The site on this nucleotide-binding universal stress protein (UspA family) from Helcobacillus massiliensis posed a mixed chemical problem. A binder had to cover a greasy strand and satisfy its backbone hydrogen bonds, while accommodating a neighboring helix and tail that carried both kinds of charge. All structures and outcomes here were computed, and no affinity was measured.

Target: MAVVAAYAPGEQGDAALRAAVREAHQRQSDLVIISHAYHHPDHGLTHAERAEATRALHRIAAGFSPEIRRYLESLELVIDESSDINVGDRLNEIAERRGAELLIVGLRRKSLTGKLNLGQAVRKLILGAPCPVLVVKPDEVSAA

Starting 66-residue minibinder: HEEDEEDYKLHTLIVFFFGRLNKKNKEEAKRIGRRYKREFPKAKVAIIPDGDNIFLVIEFDEYRRR

This is the structural model for those sequences.
């Protein structure tokens, strides 16, 4: 069984990874990270973009306990790619294929309503998901 | 000496969509909520039945640098 997390650069991606680490460790599951980047389909992800999820995971791991960091080091980390406009369908396909027990997505930081503000892609993902979905939205509360 | 914008508090909202309201999902929601409350004692945790579905909402603060 696996925890599957969608990652894109930014606060929402970092929040998704932090949540994924917490959940995978608690569940003692595999962790699958699906890296998504907006770029031309002919090119796929660049070398730097492929490395970006791994760098982000290493960066956020420093904020976790040594026990969790060791757990992460023992995982088979899978980085998959999506550049398709049907990101939700791709995420659900991977979740099904990997036997996901949880699918995690981040929302953009710029949602200012104070309530959950789902995008079209996230709503479609939830409706089609083969497992529970965790949606995470980090916001800056204050600079003080 | 340091700018306030270099250190900040990140408010995080997590919503678990479990699907149908049943005993299994309710117990899972309770278990997950307790785990978050242990890690973040000031977290606000709510288990919300809504029609045939059940949601778990968790709000907590994280402190970050950079």
């Amino acid at each position: 069984m696996a925890v599957v997390a969608a990652y894109a650069p930014g606060e929402q991606g970092d929040a998704a990874l932090r949540a994924a680490v917490r959940e995978a460790h608690q569940r003692q599951s595999d962790l699958v990270i699906i890296s998504h980047a907006y770029h031309h389909p002919d090119h796929g992800l660049t070398h730097a973009e492929r490395a970006e999820a791994t760098r982000a995971l290493h960066r956020i791991a420093a904020g976790f306990s040594p026990e969790i960091r060791r757990y992460l080091e023992s995982l088979e980390l899978v980085i998959d790619e999506s550049s398709d406009i049907n990101v939700g369908d791709r995420l659900n396909e991977i979740a099904e294929r990997r036997g996901a027990e949880l699918l995690i997505v981040g929302l953009r930081r710029k949602s200012l309503t104070g309530k959950l503000n789902l995008g079209q892609a996230v709503r479609k993902l939830i409706l089609g998901a083969p497992c529970p979905v965790l949606v995470v939205k980090p916001d800056e509360v204050s600079a003080a | 000496h340091e700018e306030d914008e270099e250190d900040y508090k990140l408010h995080t909202l997590i919503v678990f969509f479990f699907g149908r309201l049943n005993k299994k999902n309710k117990e899972e929601a309770k278990r997950i909520g307790r785990r978050y409350k242990r890690e973040f004692p000031k977290a606000k945790v709510a288990i919300i039945p809504d029609g045939d579905n059940i949601f778990l909402v968790i709000e907590f603060d994280e402190y970050r640098r950079r």

The binder's first strand ran along the target's Val133 to Val141, and its helix faced the target's Arg22, Glu23 and Gln26. Each variant was built on, and compared with, the best design so far, called the working design.

## Variant 1

For Tyr8Lys/Arg35His, predicted binding went sharply down. No reliable pose emerged. The binder's Tyr8 had rested on target Glu140, while its Arg35 had formed a salt bridge with Glu23 and leaned on Gln26. Histidine is shorter and mostly neutral, so it probably could not keep that bridge, though either substitution could have been responsible.

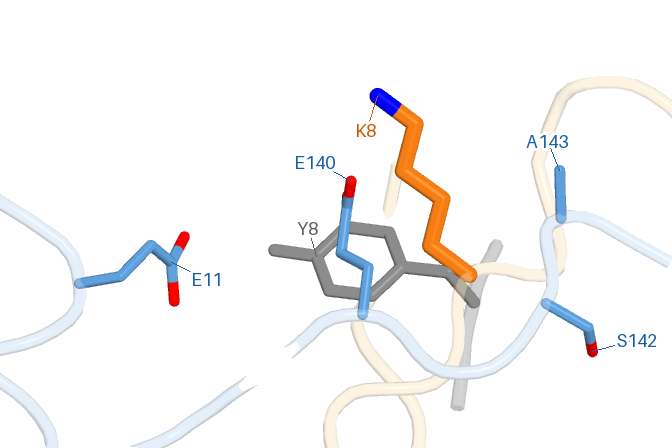
Tyr8Lys overlaid on the earlier pose near target Glu140 and Ser142, with the old side chain gray, the new one orange and target residues blue. Only one of the repeated predictions is pictured each time, with dashes for its possible hydrogen bonds; the text goes by what most predictions agree on, which may be fewer bonds.

## Variant 2

With Tyr36Leu, the complex was expected to be far less stable. The binder's helical Tyr36 had hydrogen-bonded to target Glu23, and with leucine the model found no convincing placement. This lone substitution suggested that the hydroxyl, the ring's reach or both mattered here.

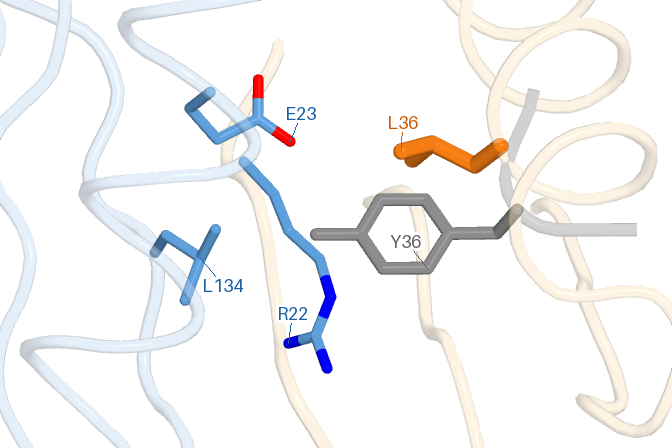
Tyr36Leu overlaid on the earlier pose near target Arg22, Glu23 and Leu134.

## Variant 3

When Phe16Tyr/Arg35Glu was modeled, the complex was strongly destabilized. The binder's Phe16 had nestled against target Leu102, Leu134 and Glu23. The new pose was too uncertain to read, but tyrosine may have buried a hydroxyl among leucines, and Glu35 may have repelled Arg35's former partner, Glu23.

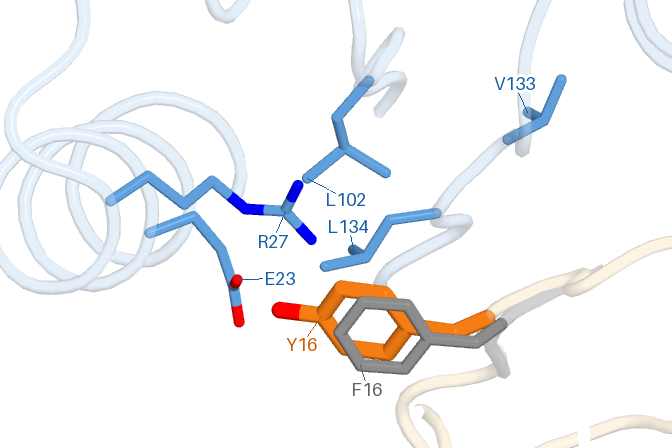
Phe16Tyr overlaid on the earlier pose near target Glu23, Leu102 and Leu134.

## Variant 4

Here was the deal with Thr12Ala/Arg64Gln: it was predicted to bind much worse. It had no dependable pose. The binder's Thr12 had only grazed target residues 136 to 138, whereas its Arg64, on the third strand, had paired with target Glu11 despite nearby Arg18. Losing that salt bridge was one possible cause.

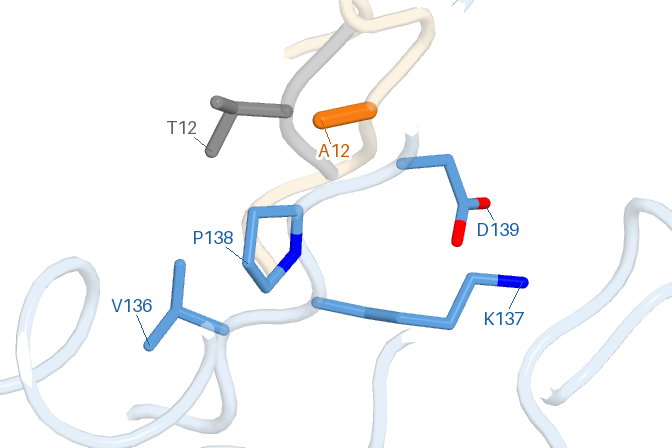
Thr12Ala overlaid on the earlier pose beside target Val136 through Asp139.

## Variant 5

Arg35Leu/Phe60Leu sent predicted binding steeply downward. No trustworthy arrangement was found. Leucine could not replace the binder's Arg35 salt bridge to target Glu23, and Phe60 had only brushed target Arg22. Every replacement of Arg35 had fared badly, which implicated its charge, although none was tested alone.

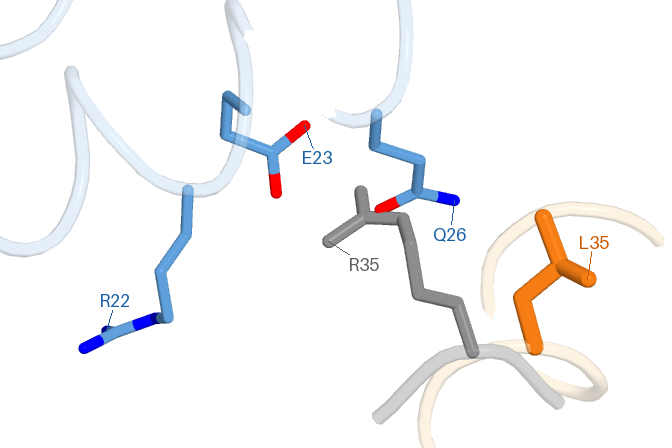
Arg35Leu near target Arg22, Glu23 and Gln26.

## Variant 6

Once the binder acquired Glu39Gln, the computed complex was less stable. Its helical Glu39 had formed a salt bridge with target Arg22. Glutamine, similar in size but neutral, hardly reached that arginine, and the binder's Phe40 lost contact with it too. Charge therefore seemed useful here in this pose.

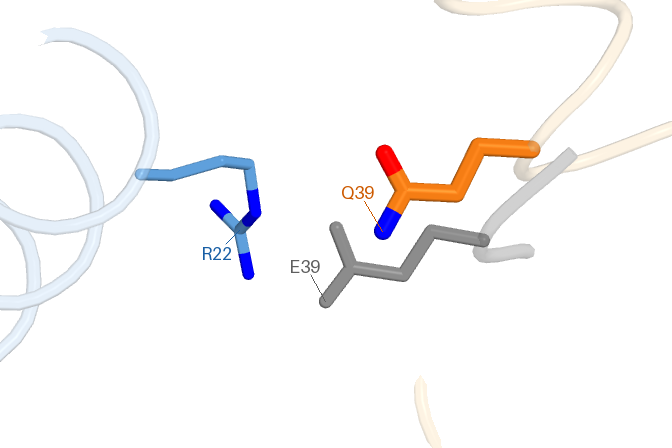
Glu39Gln beside target Arg22.

## Variant 7

Modeling Val15Pro/Glu62Trp destabilized the complex severely. Docking became uncertain. The binder's Val15 had touched target Leu116 and made a backbone hydrogen bond with Val135, and proline lacks the amide hydrogen that strand pairing uses. Tryptophan also removed the carboxylate with which the binder's Glu62 had bridged target Arg18 and Arg22. Either change might have sufficed.

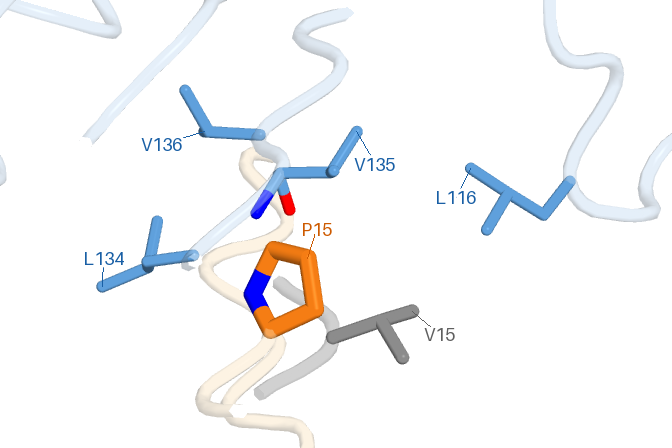
Val15Pro overlaid on the earlier pose near target Leu116 and Val135.

## Variant 8

The story with Phe16Trp/Glu28Ala was much weaker predicted binding. No credible pose remained. The binder's Glu28 had made no consistent target contact, so suspicion fell on tryptophan crowding Phe16's spot against target Leu102 and Leu134. An effect of Glu28Ala on the binder's own helix could not be excluded.

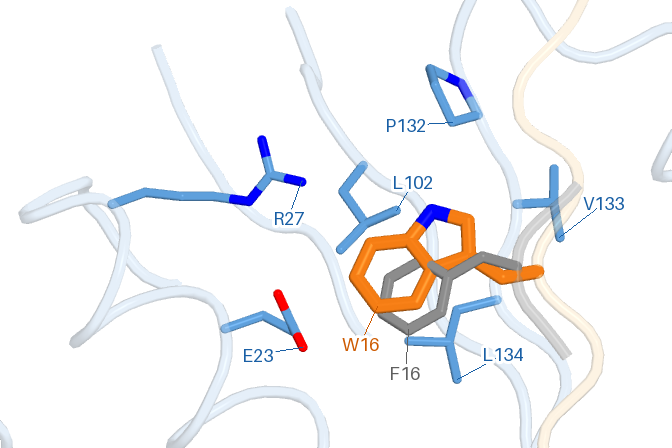
Phe16Trp near target Glu23, Leu102 and Leu134.

## Variant 9

For Val15Thr, predicted binding moved upward. Like valine, the binder's Thr15 lay against target Leu116 and kept the backbone bond to Val135. Both residues are beta-branched and suit a strand, but these unchanged contacts did not explain the gain. The variant became the working design.

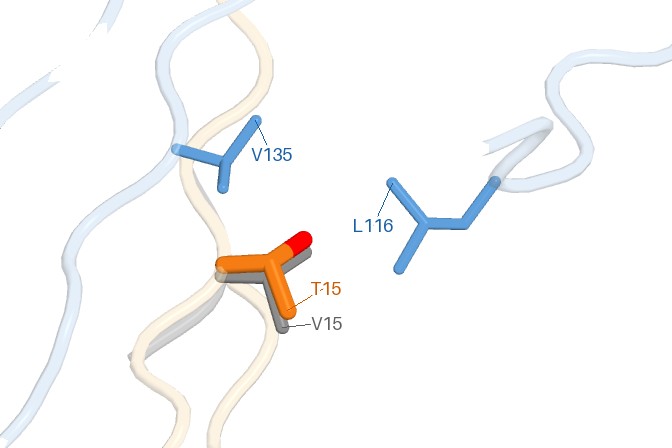
Val15Thr beside target Leu116 and Val135.

## Variant 10

With Lys9Met/Glu39Ile, the complex was expected to be less stable. In the working design, the binder's Lys9 now paired its backbone with target Ser142, and its Glu39 only skimmed Arg22. Met9 paired with Val141 instead, while Ile39 made no lasting contact.

The binder's Tyr8 moved from target Val141 to Glu140, its Tyr36 left Arg22, and its Tyr63 left Ala144. A new salt bridge from binder Arg66 to target Glu140 apparently did not compensate.

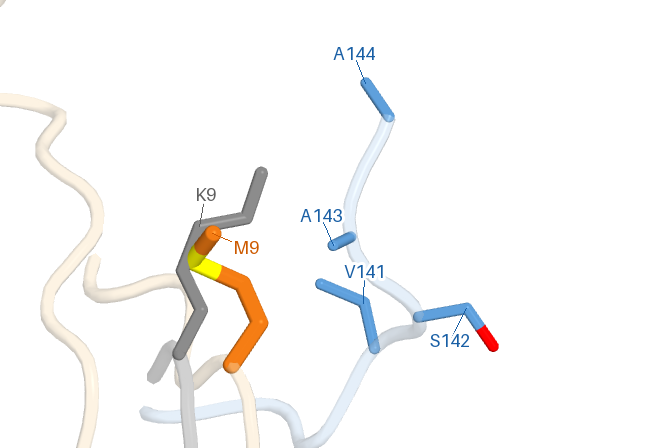
Lys9Met alongside target Val141 through Ala144.

## Variant 11

When Thr15Asn/Phe60Ala was modeled, the complex was greatly destabilized. Its pose could not be trusted. Asparagine favors strands less than threonine or valine, which may have loosened the binder's pairing with target Val135 and packing on Leu116. Alanine also removed the binder's Phe60 ring, which by now lay against target Arg22.

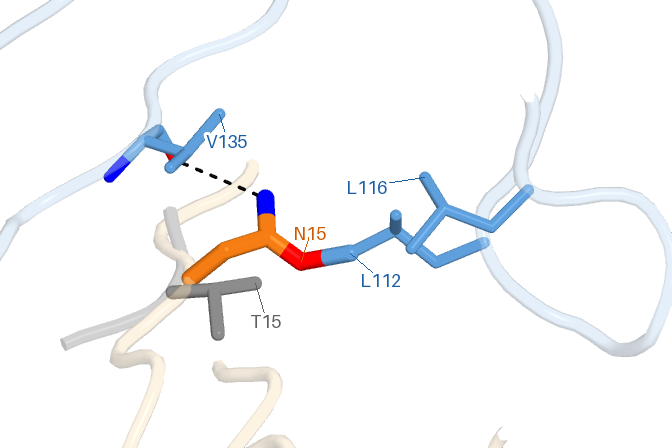
Thr15Asn near target Leu112, Leu116 and Val135.

## Variant 12

Here was the deal with Leu13Glu/Arg66Ala: it was predicted to bind much better. The binder's Leu13 had packed against target Lys137 and bonded to its backbone. Glutamate kept both contacts and added a salt bridge, while the binder's Tyr36 gained packing on target Glu23.

Neither arginine nor alanine at the binder's last position held onto the target, so the new charge pair was the likelier cause, though it was not isolated. Both substitutions entered the working design.

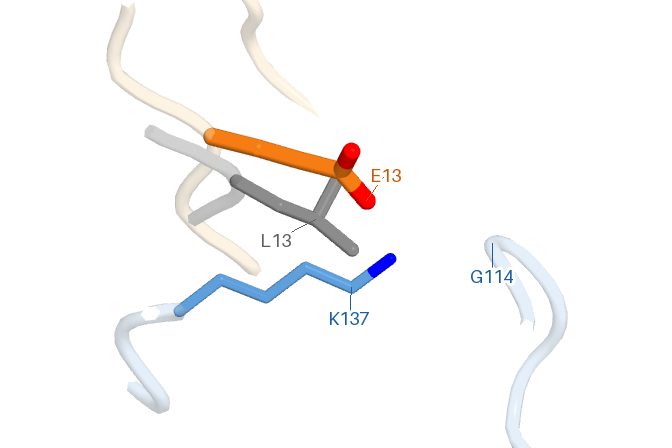
Leu13Glu near target Gly114 and Lys137.

## Variant 13

Phe17Arg/Arg64Val drove predicted binding far down. The binder's Phe17 had sat among target Leu116, Leu118, Ile126 and Val135. Arginine kept only the Ile126 contact and the backbone bond to Val133, probably because a charge suited this greasy patch poorly.

The binder's Val64 touched target Arg18 but gave up Arg64's contacts with target Gly63 and Phe64. The whole pose shifted, and the binder's Lys9 lost its pairing with target Ser142.

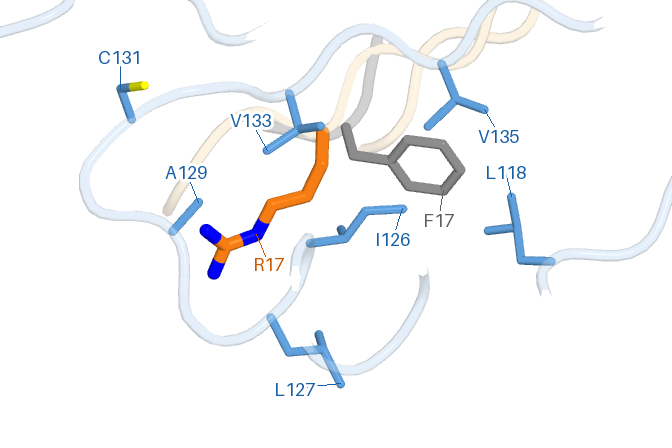
Phe17Arg near target Leu118, Ile126, Val133 and Val135.

## Variant 14

Given Glu13Lys/Phe18Tyr, the computed complex was much less stable. No clear binding mode survived. Lysine put a positive charge where the binder's Glu13 had paired with target Lys137, making repulsion a reasonable explanation. Tyrosine's added hydroxyl, where the binder's Phe18 had met target Pro132, could also have contributed.

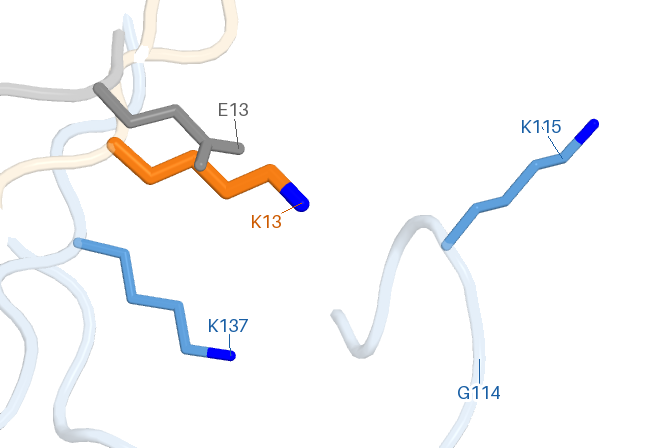
Glu13Lys near target Gly114, Lys115 and Lys137.

## Variant 15

Modeling Ile14Thr/Phe17Leu left the complex heavily destabilized. The binder had no settled position. Its Ile14 had covered target Leu134 and Val136, while its Phe17 had covered the patch around Ile126. Both replacements were smaller, so lost hydrophobic packing on both faces of the strand was plausible.

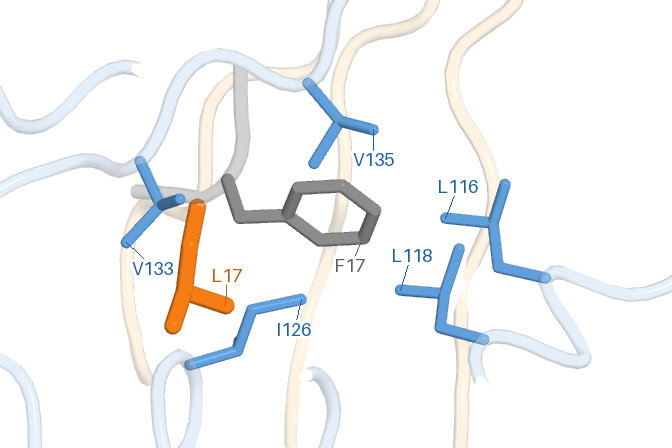
Phe17Leu near target Leu116, Leu118, Ile126 and Val135.

## Variant 16

The story with Arg64Lys was weaker predicted binding. The binder's Arg64 had hydrogen-bonded to the backbone of target Gly63 and packed on Gly63 and Phe64, despite sitting near Arg22. Lysine lost those contacts and ended up near another positive charge, target Arg18.

The binder's His11 also switched backbone partners from target Glu140 to Asp139, and its Thr12 lost a hydrogen bond to Asp139. Charge alone seemed unable to replace arginine's flat, hydrogen-bonding tip.

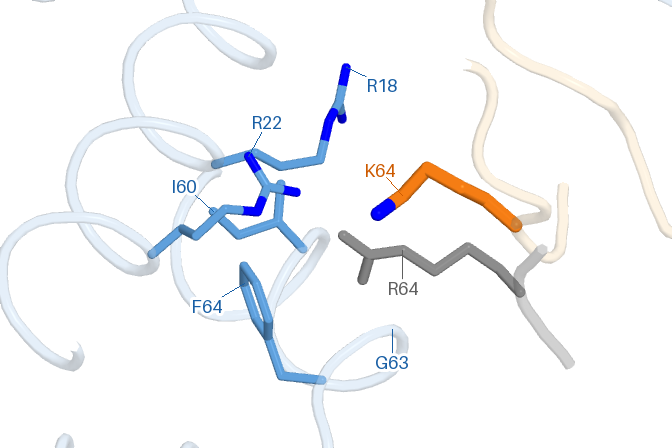
Arg64Lys near target Arg18, Arg22, Gly63 and Phe64.

## Variant 17

For Ile14Tyr/Phe18Leu, predicted binding went up. The binder's Tyr14 kept isoleucine's contacts with target Leu134 and Val136, reached Ala19 and hydrogen-bonded to Arg22. Its greasy ring and polar tip seemed well matched to this boundary between strand and helix, though it was not tested alone.

Leu18 scarcely touched target Pro132, where Phe18 had packed. The binder's Thr15 gained contact with target Leu118, while its Phe17 lost Leu118 and Val135 and its Tyr36 lost packing on Glu23. Both substitutions were carried forward.

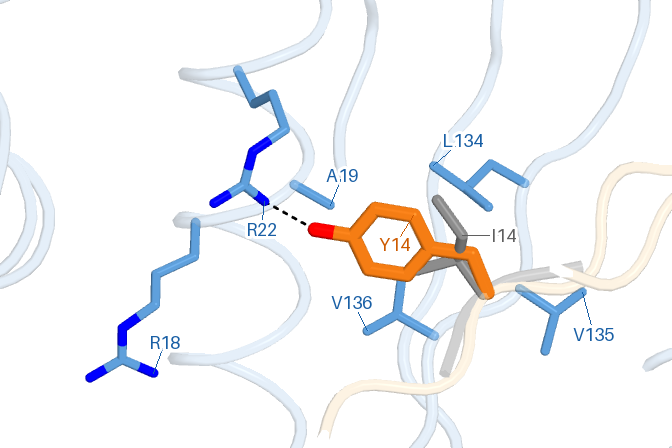
Ile14Tyr near target Ala19, Arg22, Leu134 and Val136.

## Variant 18

With Glu13Ser/Phe60Gln, the complex was expected to be less stable. The binder's Ser13 kept the backbone bond to target Lys137 but lost the packing and salt bridge, and Gln60 abandoned Phe60's contact with target Arg22. The binder's residues 8 to 10 also lost contacts with the target's tail. Renewed packing of binder Phe17 on Val135 and Leu18 on Pro132 apparently fell short of offsetting these losses.

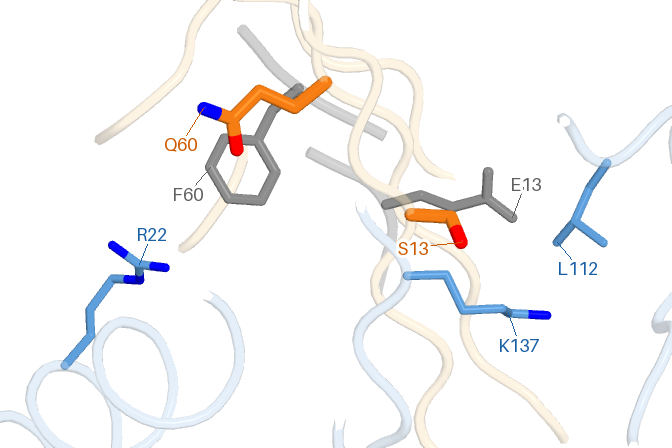
Glu13Ser/Phe60Gln near target Arg22, Leu112 and Lys137.

## What the predictions favored

The best design overall was variant 17, carrying Leu13Glu/Ile14Tyr/Val15Thr/Phe18Leu/Arg66Ala. It had a confidently modeled interface and was predicted to bind far better than the starting design.

Final sequence: HEEDEEDYKLHTEYTFFLGRLNKKNKEEAKRIGRRYKREFPKAKVAIIPDGDNIFLVIEFDEYRRA

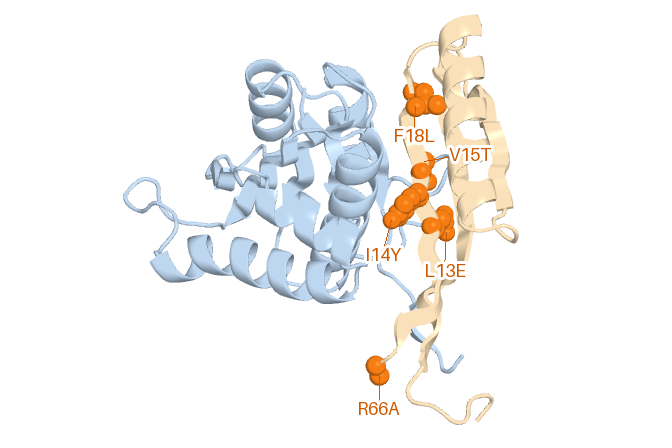
The final complex, with the target pale blue, the binder pale orange and side chains that differ from the start shown as orange spheres.

The predictions favored a binder strand, residues 9 to 17, paired with the target's backbone from Ser142 to Val133. Along it, they preferred glutamate at 13 facing target Lys137, tyrosine at 14 spanning Leu134, Val136 and Arg22, and beta-branched threonine at 15. Phenylalanines at 16 and 17 covered the hydrophobic surfaces around target Leu102 and Ile126.

Around that strand, the favored binder kept Arg35 and Tyr36 against target Glu23, Phe60 and Glu62 against Arg22, and Arg64 against Gly63. Its Ile48 and Phe55 also packed on target Leu116, and its Asp50 paired with Arg123, although these were never varied.

The clearest substitutions to avoid, each predicted to hurt on its own, were Tyr36Leu, Glu39Gln (in the starting pose) and Arg64Lys. Paired substitutions argued more tentatively against lysine or serine at binder position 13, threonine at 14, proline or asparagine at 15, larger rings at 16, charged or smaller residues at 17, and giving up Arg35 or Phe60.